User: A phenylalanine on a loop between helices marks this site on FliS, a flagellar protein from Bacillaceae. How does a 93-residue minibinder meet it?

The target sequence: MEGYKKYMEDEIMTNHPVENTILMYENCIKRLRVVKKYYQDFKFSQADEELERVEQILAELKMQVNESVDLELAKNLYGLYDYILAELFKIHKLRIIEPIANIEGILKDLIEGFRGAMKNAE

The starting binder: MSKEEKIQNDPKADEFFELVTETIKKLLERAEKKGLSKEEKKEIFEELNENLEELFEELLPEFAKSEEKRKKLKKRLENILDKFKKEIEEKAQ

Predicted structure:
């Protein structure tokens, strides 16, 4: 069994999970940009709704991690998701926007990584 | 006892208090620029105070192991928050 092919087949068999994962990352980025705008306008209640949505998306992403395919990747994903969740807590409690740029960078790197893997599988 | 036995600082505690101070300064500066009223500034500040106290309590075991140091750090936070509360009250408007 080709390990790379099996990994892609396992992810595809669950309704295009790589494309869904990329869309989930993109959704988080868009919502965090809205949080920044709301914070600049002191619309904290509206921002909290967006933050809660990002937290829900990250929780779903954590549940979707498949350790049996690549344990080292799984550990890295858990670590990045937990880091982002901790930063979201600080964003909410301190009403700061500075961590958002770093979170966006992490999510963009993840998108590029998964897109690169899809391109190579073609 | 009045002596120079100030908090033997954990660098993480010092970083936290610097973050708190800068965060509040930036918030109040933005609120002033946006034209928020004195009452609106007080409401925003009081919510932030509650959040900061909750966050501080969660981080406090990492900052200090002894109860005496924890009390000193709690007082330091209170002093920072009181300073900014007075600044809001002293503004005309």
């Amino acid at each position: 069994m080709e390990g790379y092919k099996k990994y892609m087949e396992d992810e595809i068999m669950t309704n295009h999970p790589v494309e869904n994962t990329i869309l989930m990352y993109e959704n988080c980025i868009k919502r965090l940009r809205v949080v920044k705008k709301y914070y600049q306008d002191f619309k904290f209640s509206q921002a909290d709704e967006e933050l809660e949505r990002v937290e829900q998306i990250l929780a779903e992403l954590k549940m979707q991690v498949n350790e049996s395919v690549d344990l080292e990747l799984a550990k890295n994903l858990y670590g990045l998701y937990d880091y982002i969740l901790a930063e979201l807590f600080k964003i909410h409690k301190l009403r700061i926007i500075e961590p958002i740029a770093n979170i966006e960078g992490i999510l963009k790197d993840l998108i590029e990584g998964f897109r690169g893997a899809m391109k190579n599988a073609e | 006892m009045s002596k120079e036995e100030k908090i033997q600082n954990d660098p993480k505690a010092d970083e936290f208090f610097e973050l708190v101070t800068e965060t509040i300064k930036k918030l109040l500066e933005r609120a002033e620029k946006k034209g928020l009223s004195k009452e609106e500034k007080k409401e925003i500040f009081e919510e932030l105070n509650e959040n900061l106290e909750e966050l501080f309590e969660e981080l406090l075991p990492e900052f200090a192991k002894s109860e005496e140091k924890r009390k000193k750090l709690k007082k330091r936070l209170e002093n920072i928050l009181d300073k900014f509360k007075k600044e809001i009250e002293e503004k005309a408007q």

Advisor: Binder helices 1 and 2 surround that ring, target Phe42, and also cover target Leu94 and its neighbors. All structures and binding outcomes here are computed, with no experimental measurement behind them. Each mutant changes the binder and is compared with the parent, the best design so far.

User: What do Arg30→Asn in helix 1 and Leu48→Ala in helix 2 do?

Advisor: The modelled interface deteriorates. Asn30 still touches target Phe42 but lacks arginine's hydrogen bond to the target Tyr39 backbone, and Ala48 gives up target Leu94. Both side chains may be too short.

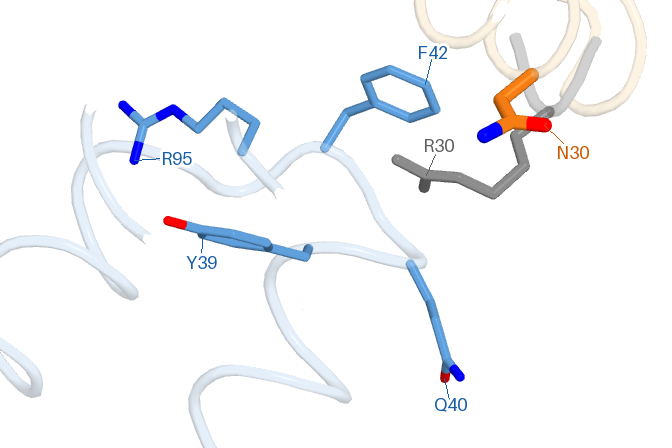
Arg30→Asn near target Tyr39 and Phe42, with the old side chain gray, the new one orange and target residues blue. Each close-up shows one of several predicted models, with close polar atoms joined by dashes; the text goes by what most predictions agree on, which may be fewer bonds.

User: And Thr23→Leu in helix 1 with Asn51→Glu in helix 2?

Advisor: This mutant is predicted to bind worse. Leu23 keeps threonine's contacts with target Leu94 and Ile96. Glu51 trades a hydrogen bond to the target Lys93 backbone for a salt bridge with that lysine and a hydrogen bond to target His92. Losses elsewhere, including binder Lys26's salt bridge to target Glu98, may outweigh this.

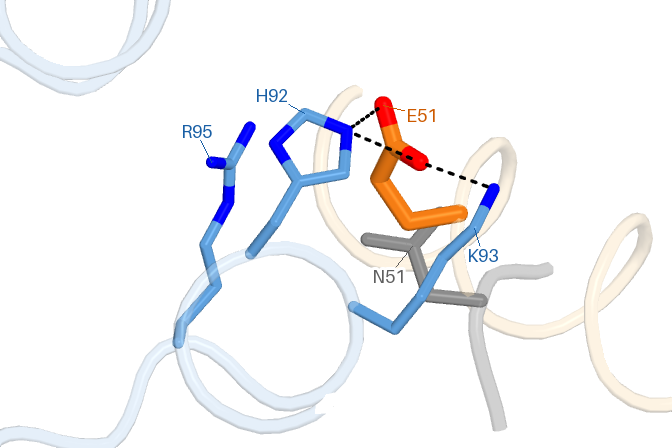
Asn51→Glu beside target His92 and Lys93.

User: How about Asn51→Phe and Glu58→Arg, both in helix 2?

Advisor: It is expected to be a much weaker binder. In the parent, Asn51 bonds to the target Lys93 backbone and Glu58 touches target Phe89. The mutant cannot be placed reliably, so contacts offer no explanation.

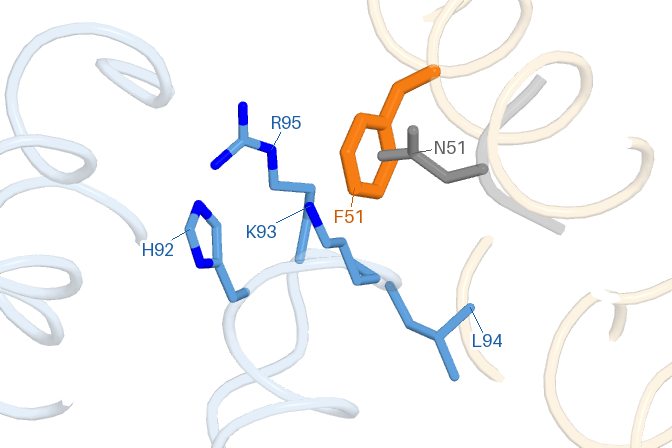
Asn51→Phe near target Lys93 and Arg95.

User: What about Arg30→Phe with Glu54→Leu in helix 2?

Advisor: The modelled interaction gets far weaker, and the binding arrangement is uncertain. These hydrophobic side chains cannot reproduce Arg30's hydrogen bond or Glu54's salt bridge with target Lys93, which may be the reason.

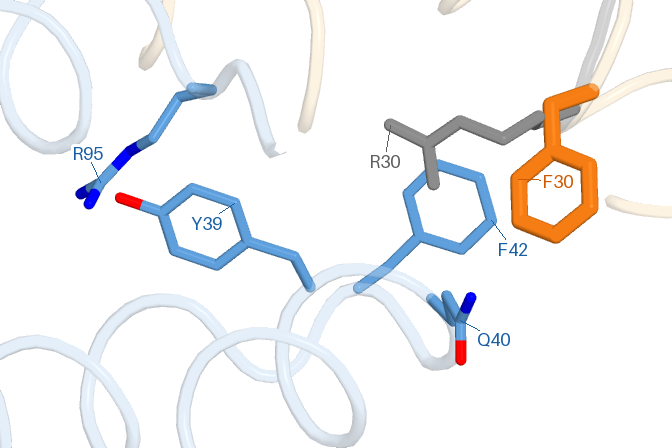
Arg30→Phe near target Tyr39 and Phe42.

User: Does Gln8→Pro, in a loop, change anything?

Advisor: Predicted binding stays about the same, and the parent is kept. Neither residue makes lasting contact with the target.

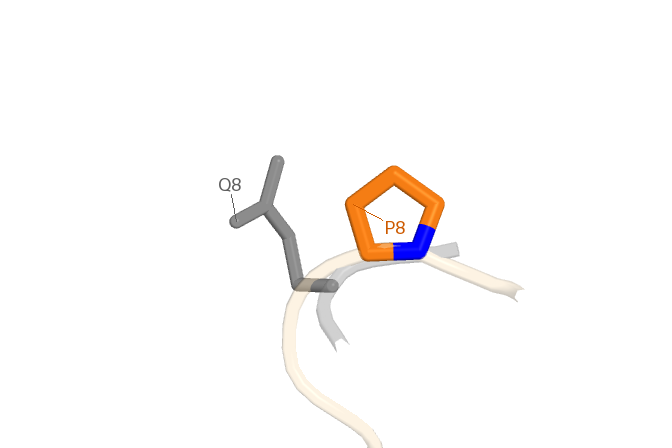
Gln8→Pro, with no target residue close enough to draw.

User: And Leu27→His in helix 1?

Advisor: The modelled interface improves, making this the new parent. Leucine rested against target Phe42, whereas histidine hydrogen-bonds to the backbone of target Leu94 and Arg95. Binder Arg30 and Lys34 also gain bonds to the target Gln40 backbone. A polar ring seems to suit these exposed backbone groups.

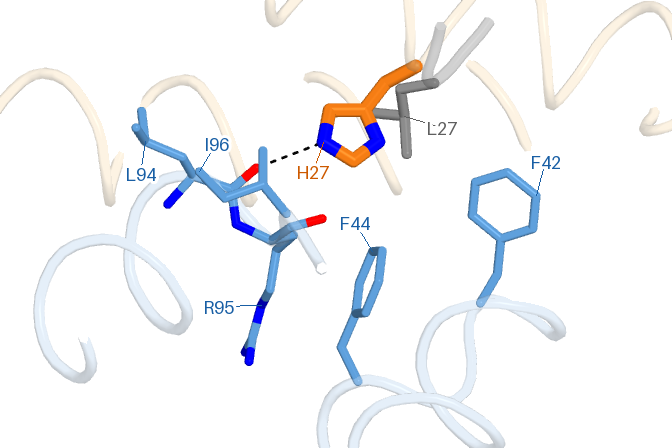
Leu27→His among target Phe42, Leu94 and Arg95.

User: What happens with Arg30→Leu and Leu55→Ile in helix 2?

Advisor: The pair is expected to hurt. Leu30 touches target Gln40 and Phe42 but cannot make arginine's backbone hydrogen bonds, and binder Lys34 loses its own. Position 55 keeps target Leu94 while swapping target Phe89 for Lys93. The missing bonds are a plausible cause.

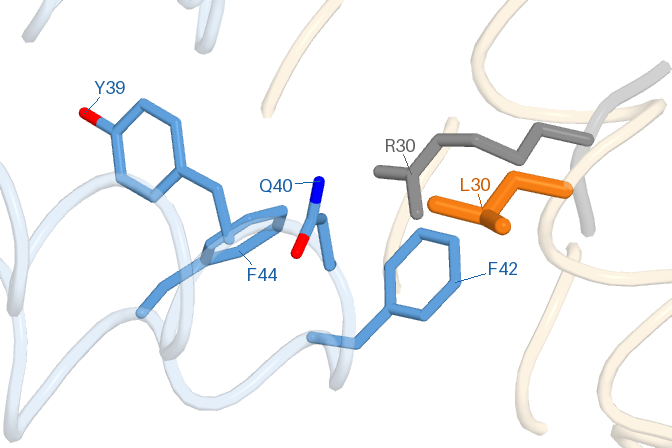
Arg30→Leu near target Tyr39, Gln40 and Phe42.

User: And Ile44→Glu with Leu48→Val, both in helix 2?

Advisor: This one is predicted to bind far worse, with no dependable placement. The parent's Ile44 lies against target Phe42, and its Leu48 against target Arg95. Putting a charge beside the ring while shortening the leucine may spoil that fit.

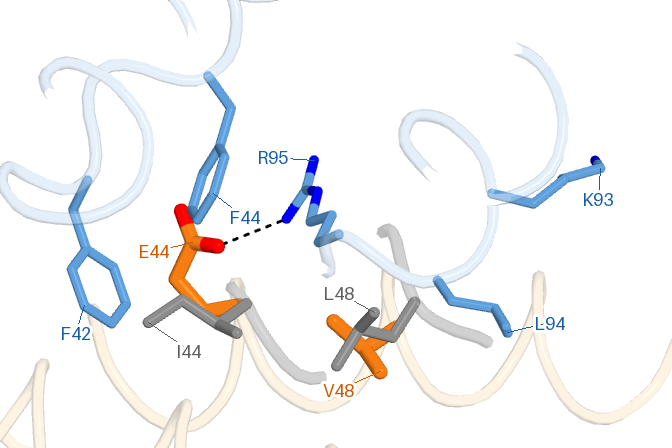
Ile44→Glu and Leu48→Val near target Phe42, Phe44 and Arg95.

User: How do Ile44→Lys and Leu52→Met fare in that helix?

Advisor: The modelled interaction gets weaker. Lys44 keeps target Phe42, bonds to its backbone and reaches target Phe44, while Met52 meets target Leu94 more fully than leucine did. However, binder Arg30 and Lys34 lose their bonds to target Gln40, and binder Glu47 sits near the like charge of target Asp48, possibly cancelling those gains.

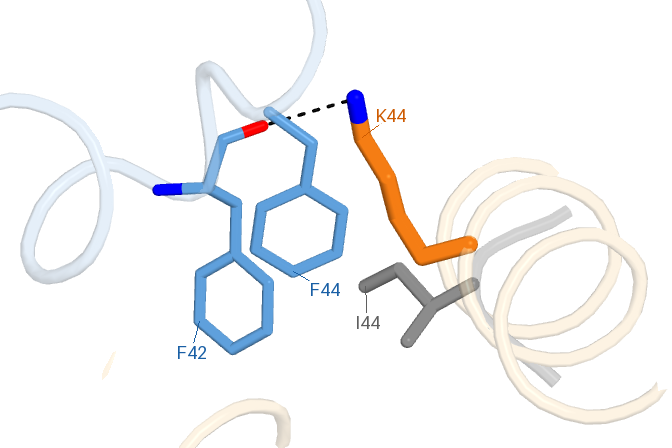
Ile44→Lys beside target Phe42 and Phe44.

User: What of His27→Lys with Arg30→Ser?

Advisor: The modelled interface deteriorates sharply. Lys27 keeps the backbone bond to target Arg95 but drops the one to Leu94. Ser30 only grazes target Phe42 and loses arginine's bonds to target Tyr39 and Gln40, presumably for lack of reach.

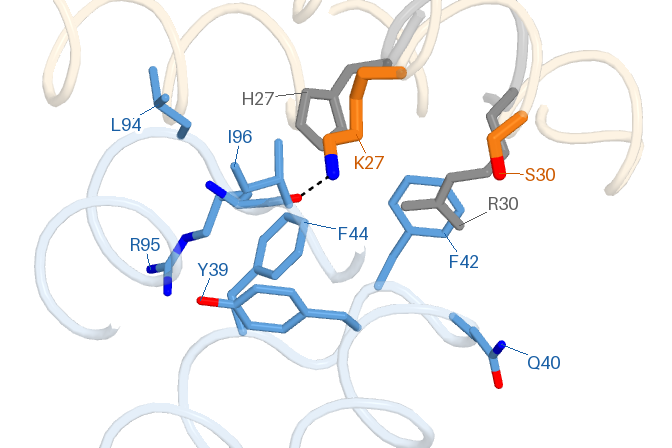
His27→Lys and Arg30→Ser near target Tyr39, Gln40, Phe42 and Arg95.

User: And Glu47→Lys with Leu52→Lys in helix 2?

Advisor: The result is expected to be a stronger binder and becomes the parent. Position 47 exchanges a salt bridge with target Arg95 for contact with target Phe44. Lys52 brushes target Lys93 and Leu94, hardly more than leucine did. Binder Leu19 and Thr23 gain target Ile96, though His27 loses its bond to target Leu94. Removing an acid near target Asp48 might help, but neither mutation is tested alone.

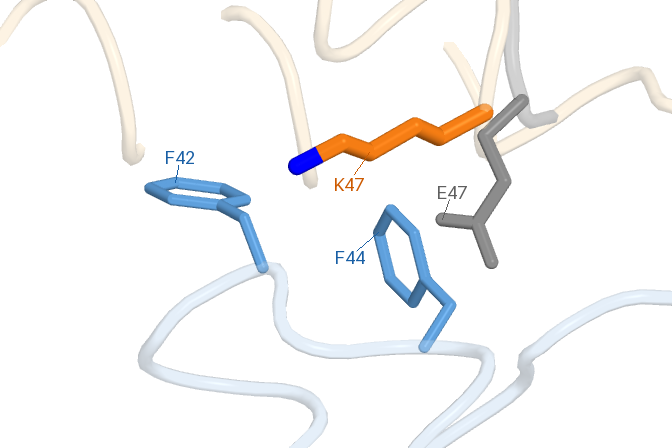
Glu47→Lys near target Phe42 and Phe44, with the old binder laid onto the new pose.

User: What about Lys34→Met in helix 1 and Leu59→Arg in helix 2?

Advisor: Together they are expected to hurt badly. Met34 touches target Phe42 but forfeits lysine's salt bridge with target Asp41 and backbone bond to Gln40, a likely cost. Position 59 has no stable target contact before or after.

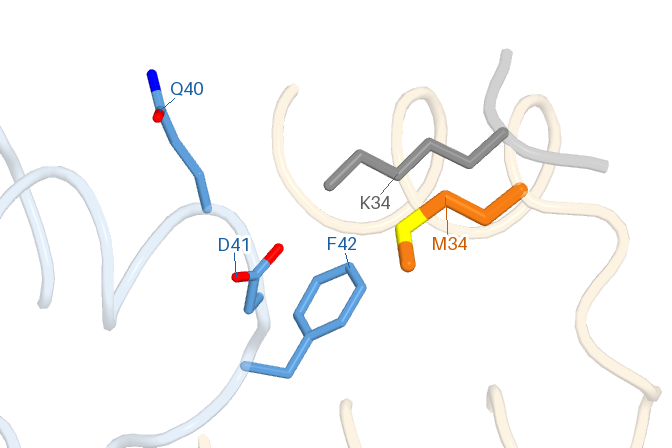
Lys34→Met near target Gln40, Asp41 and Phe42.

User: And Leu19→Val in helix 1 with Leu48→His?

Advisor: The modelled interaction gets much weaker. The shorter Val19 keeps target Leu94 but loses Ile96. His48 touches target Phe44 and Arg95 as leucine did, while binder Lys47 loses that phenylalanine. These modest shifts do not fully explain the drop.

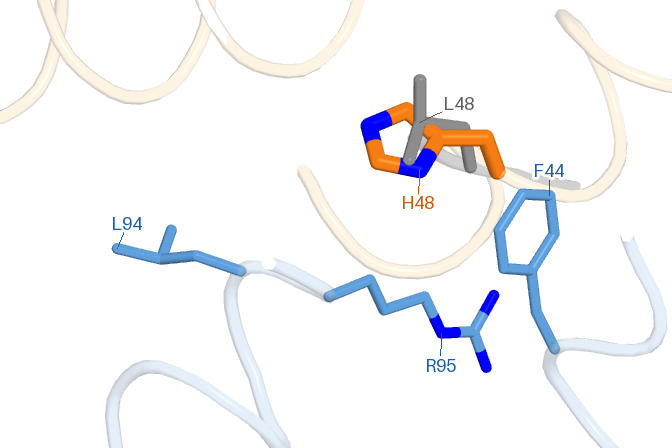
Leu48→His near target Phe44 and Arg95.

User: How about Leu55→Trp and Leu59→Tyr?

Advisor: The modelled interface is about as good as before, so the parent stays. Trp55 retains target Lys93 and Leu94 and adds a bond to the Lys93 backbone. Tyr59 newly reaches target Phe89, Lys90 and Leu94. Binder Leu19 and Lys26 lose contacts, perhaps offsetting this.

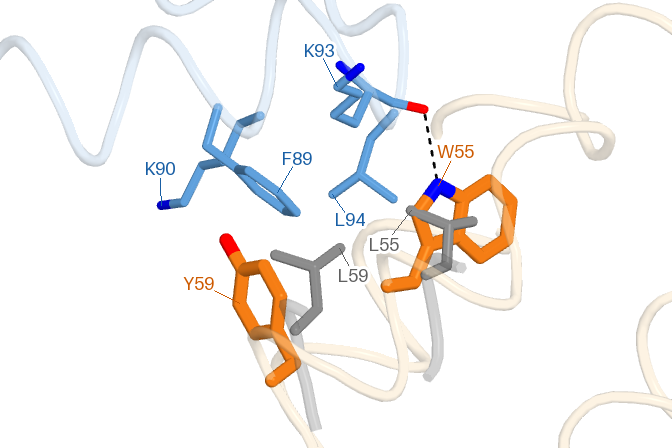
Leu55→Trp and Leu59→Tyr near target Phe89, Lys90, Lys93 and Leu94.

User: And Leu19→Met with Glu54→Met?

Advisor: Predicted binding hardly changes, and neither is carried forward. Met19 keeps target Leu94 and Ile96 and adds Lys90, while binder Lys47 loses target Phe44. Position 54 has no persistent contact in this parent or the mutant.

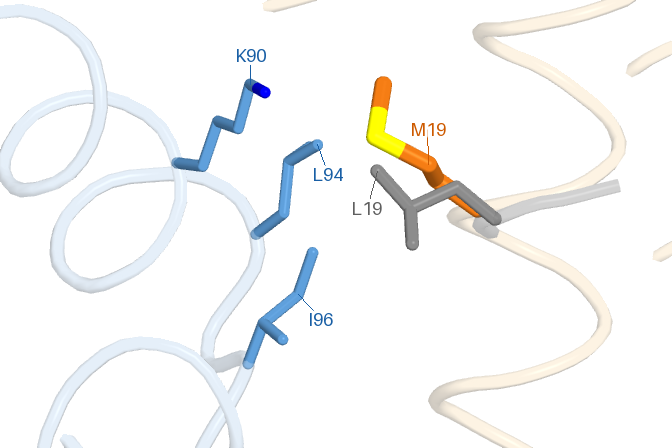
Leu19→Met near target Lys90, Leu94 and Ile96.

User: What do Asn51→Tyr and Leu55→Ala do?

Advisor: This mutant is predicted to bind better and replaces the parent. Asn51 had no lasting contact here, but tyrosine lies along target Lys93 and Arg95 and hydrogen-bonds to target Asp48. Ala55 keeps target Leu94 and releases Lys93. Binder Glu50 gains a salt bridge with target Arg95, despite nearing Asp48. Tyrosine's reach and hydroxyl may matter, though the mutations' effects cannot be separated.

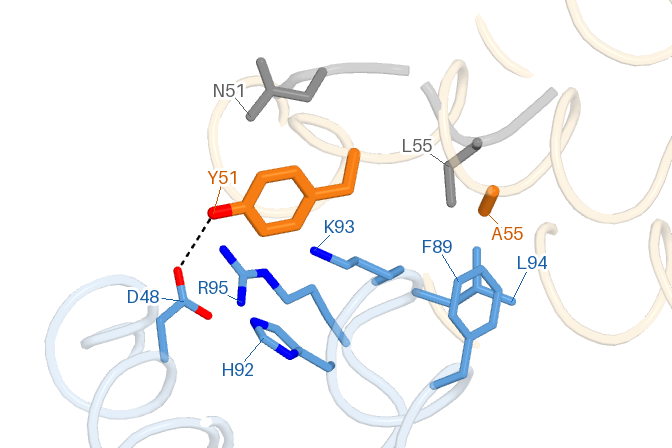
Asn51→Tyr and Leu55→Ala near target Asp48, Lys93, Leu94 and Arg95.

User: Which design is best overall?

Advisor: That one, carrying Leu27→His, Glu47→Lys, Leu52→Lys, Asn51→Tyr and Leu55→Ala. It is predicted to bind far better than the start, with a confidently modelled interface.

Its sequence: MSKEEKIQNDPKADEFFELVTETIKKHLERAEKKGLSKEEKKEIFEKLNEYKEEAFEELLPEFAKSEEKRKKLKKRLENILDKFKKEIEEKAQ

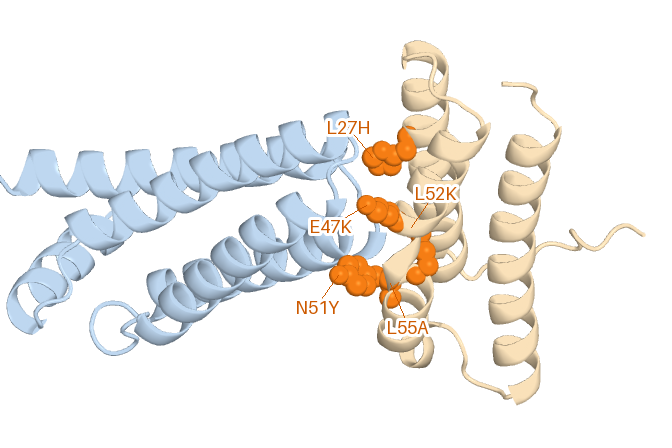
The final complex, with the target pale blue, the binder pale orange and side chains that differ from the start as orange spheres.

User: So what does this target want from a binder?

Advisor: The predictions favor nonpolar contact around target Phe42 and Phe44, from binder Ala31, Leu36, Ile44 and Leu48, bordered by polar side chains that reach the target backbone. Binder His27 bonds to target Arg95, Arg30 to Tyr39 and Gln40, and Lys34 to Gln40 while also pairing with Asp41.

They also favor Lys47 together with Lys52, and Tyr51 together with a small residue at 55. Binder Leu19 and Thr23 cover target Ile96, and Lys26 pairs with target Glu98.

They disfavor replacing binder Arg30 or Lys34 with uncharged residues, putting a charge at 44, and shrinking Leu48 or making it polar, although each of those changes comes with a second mutation. Extra bulk at 55 and 59 brings no predicted gain.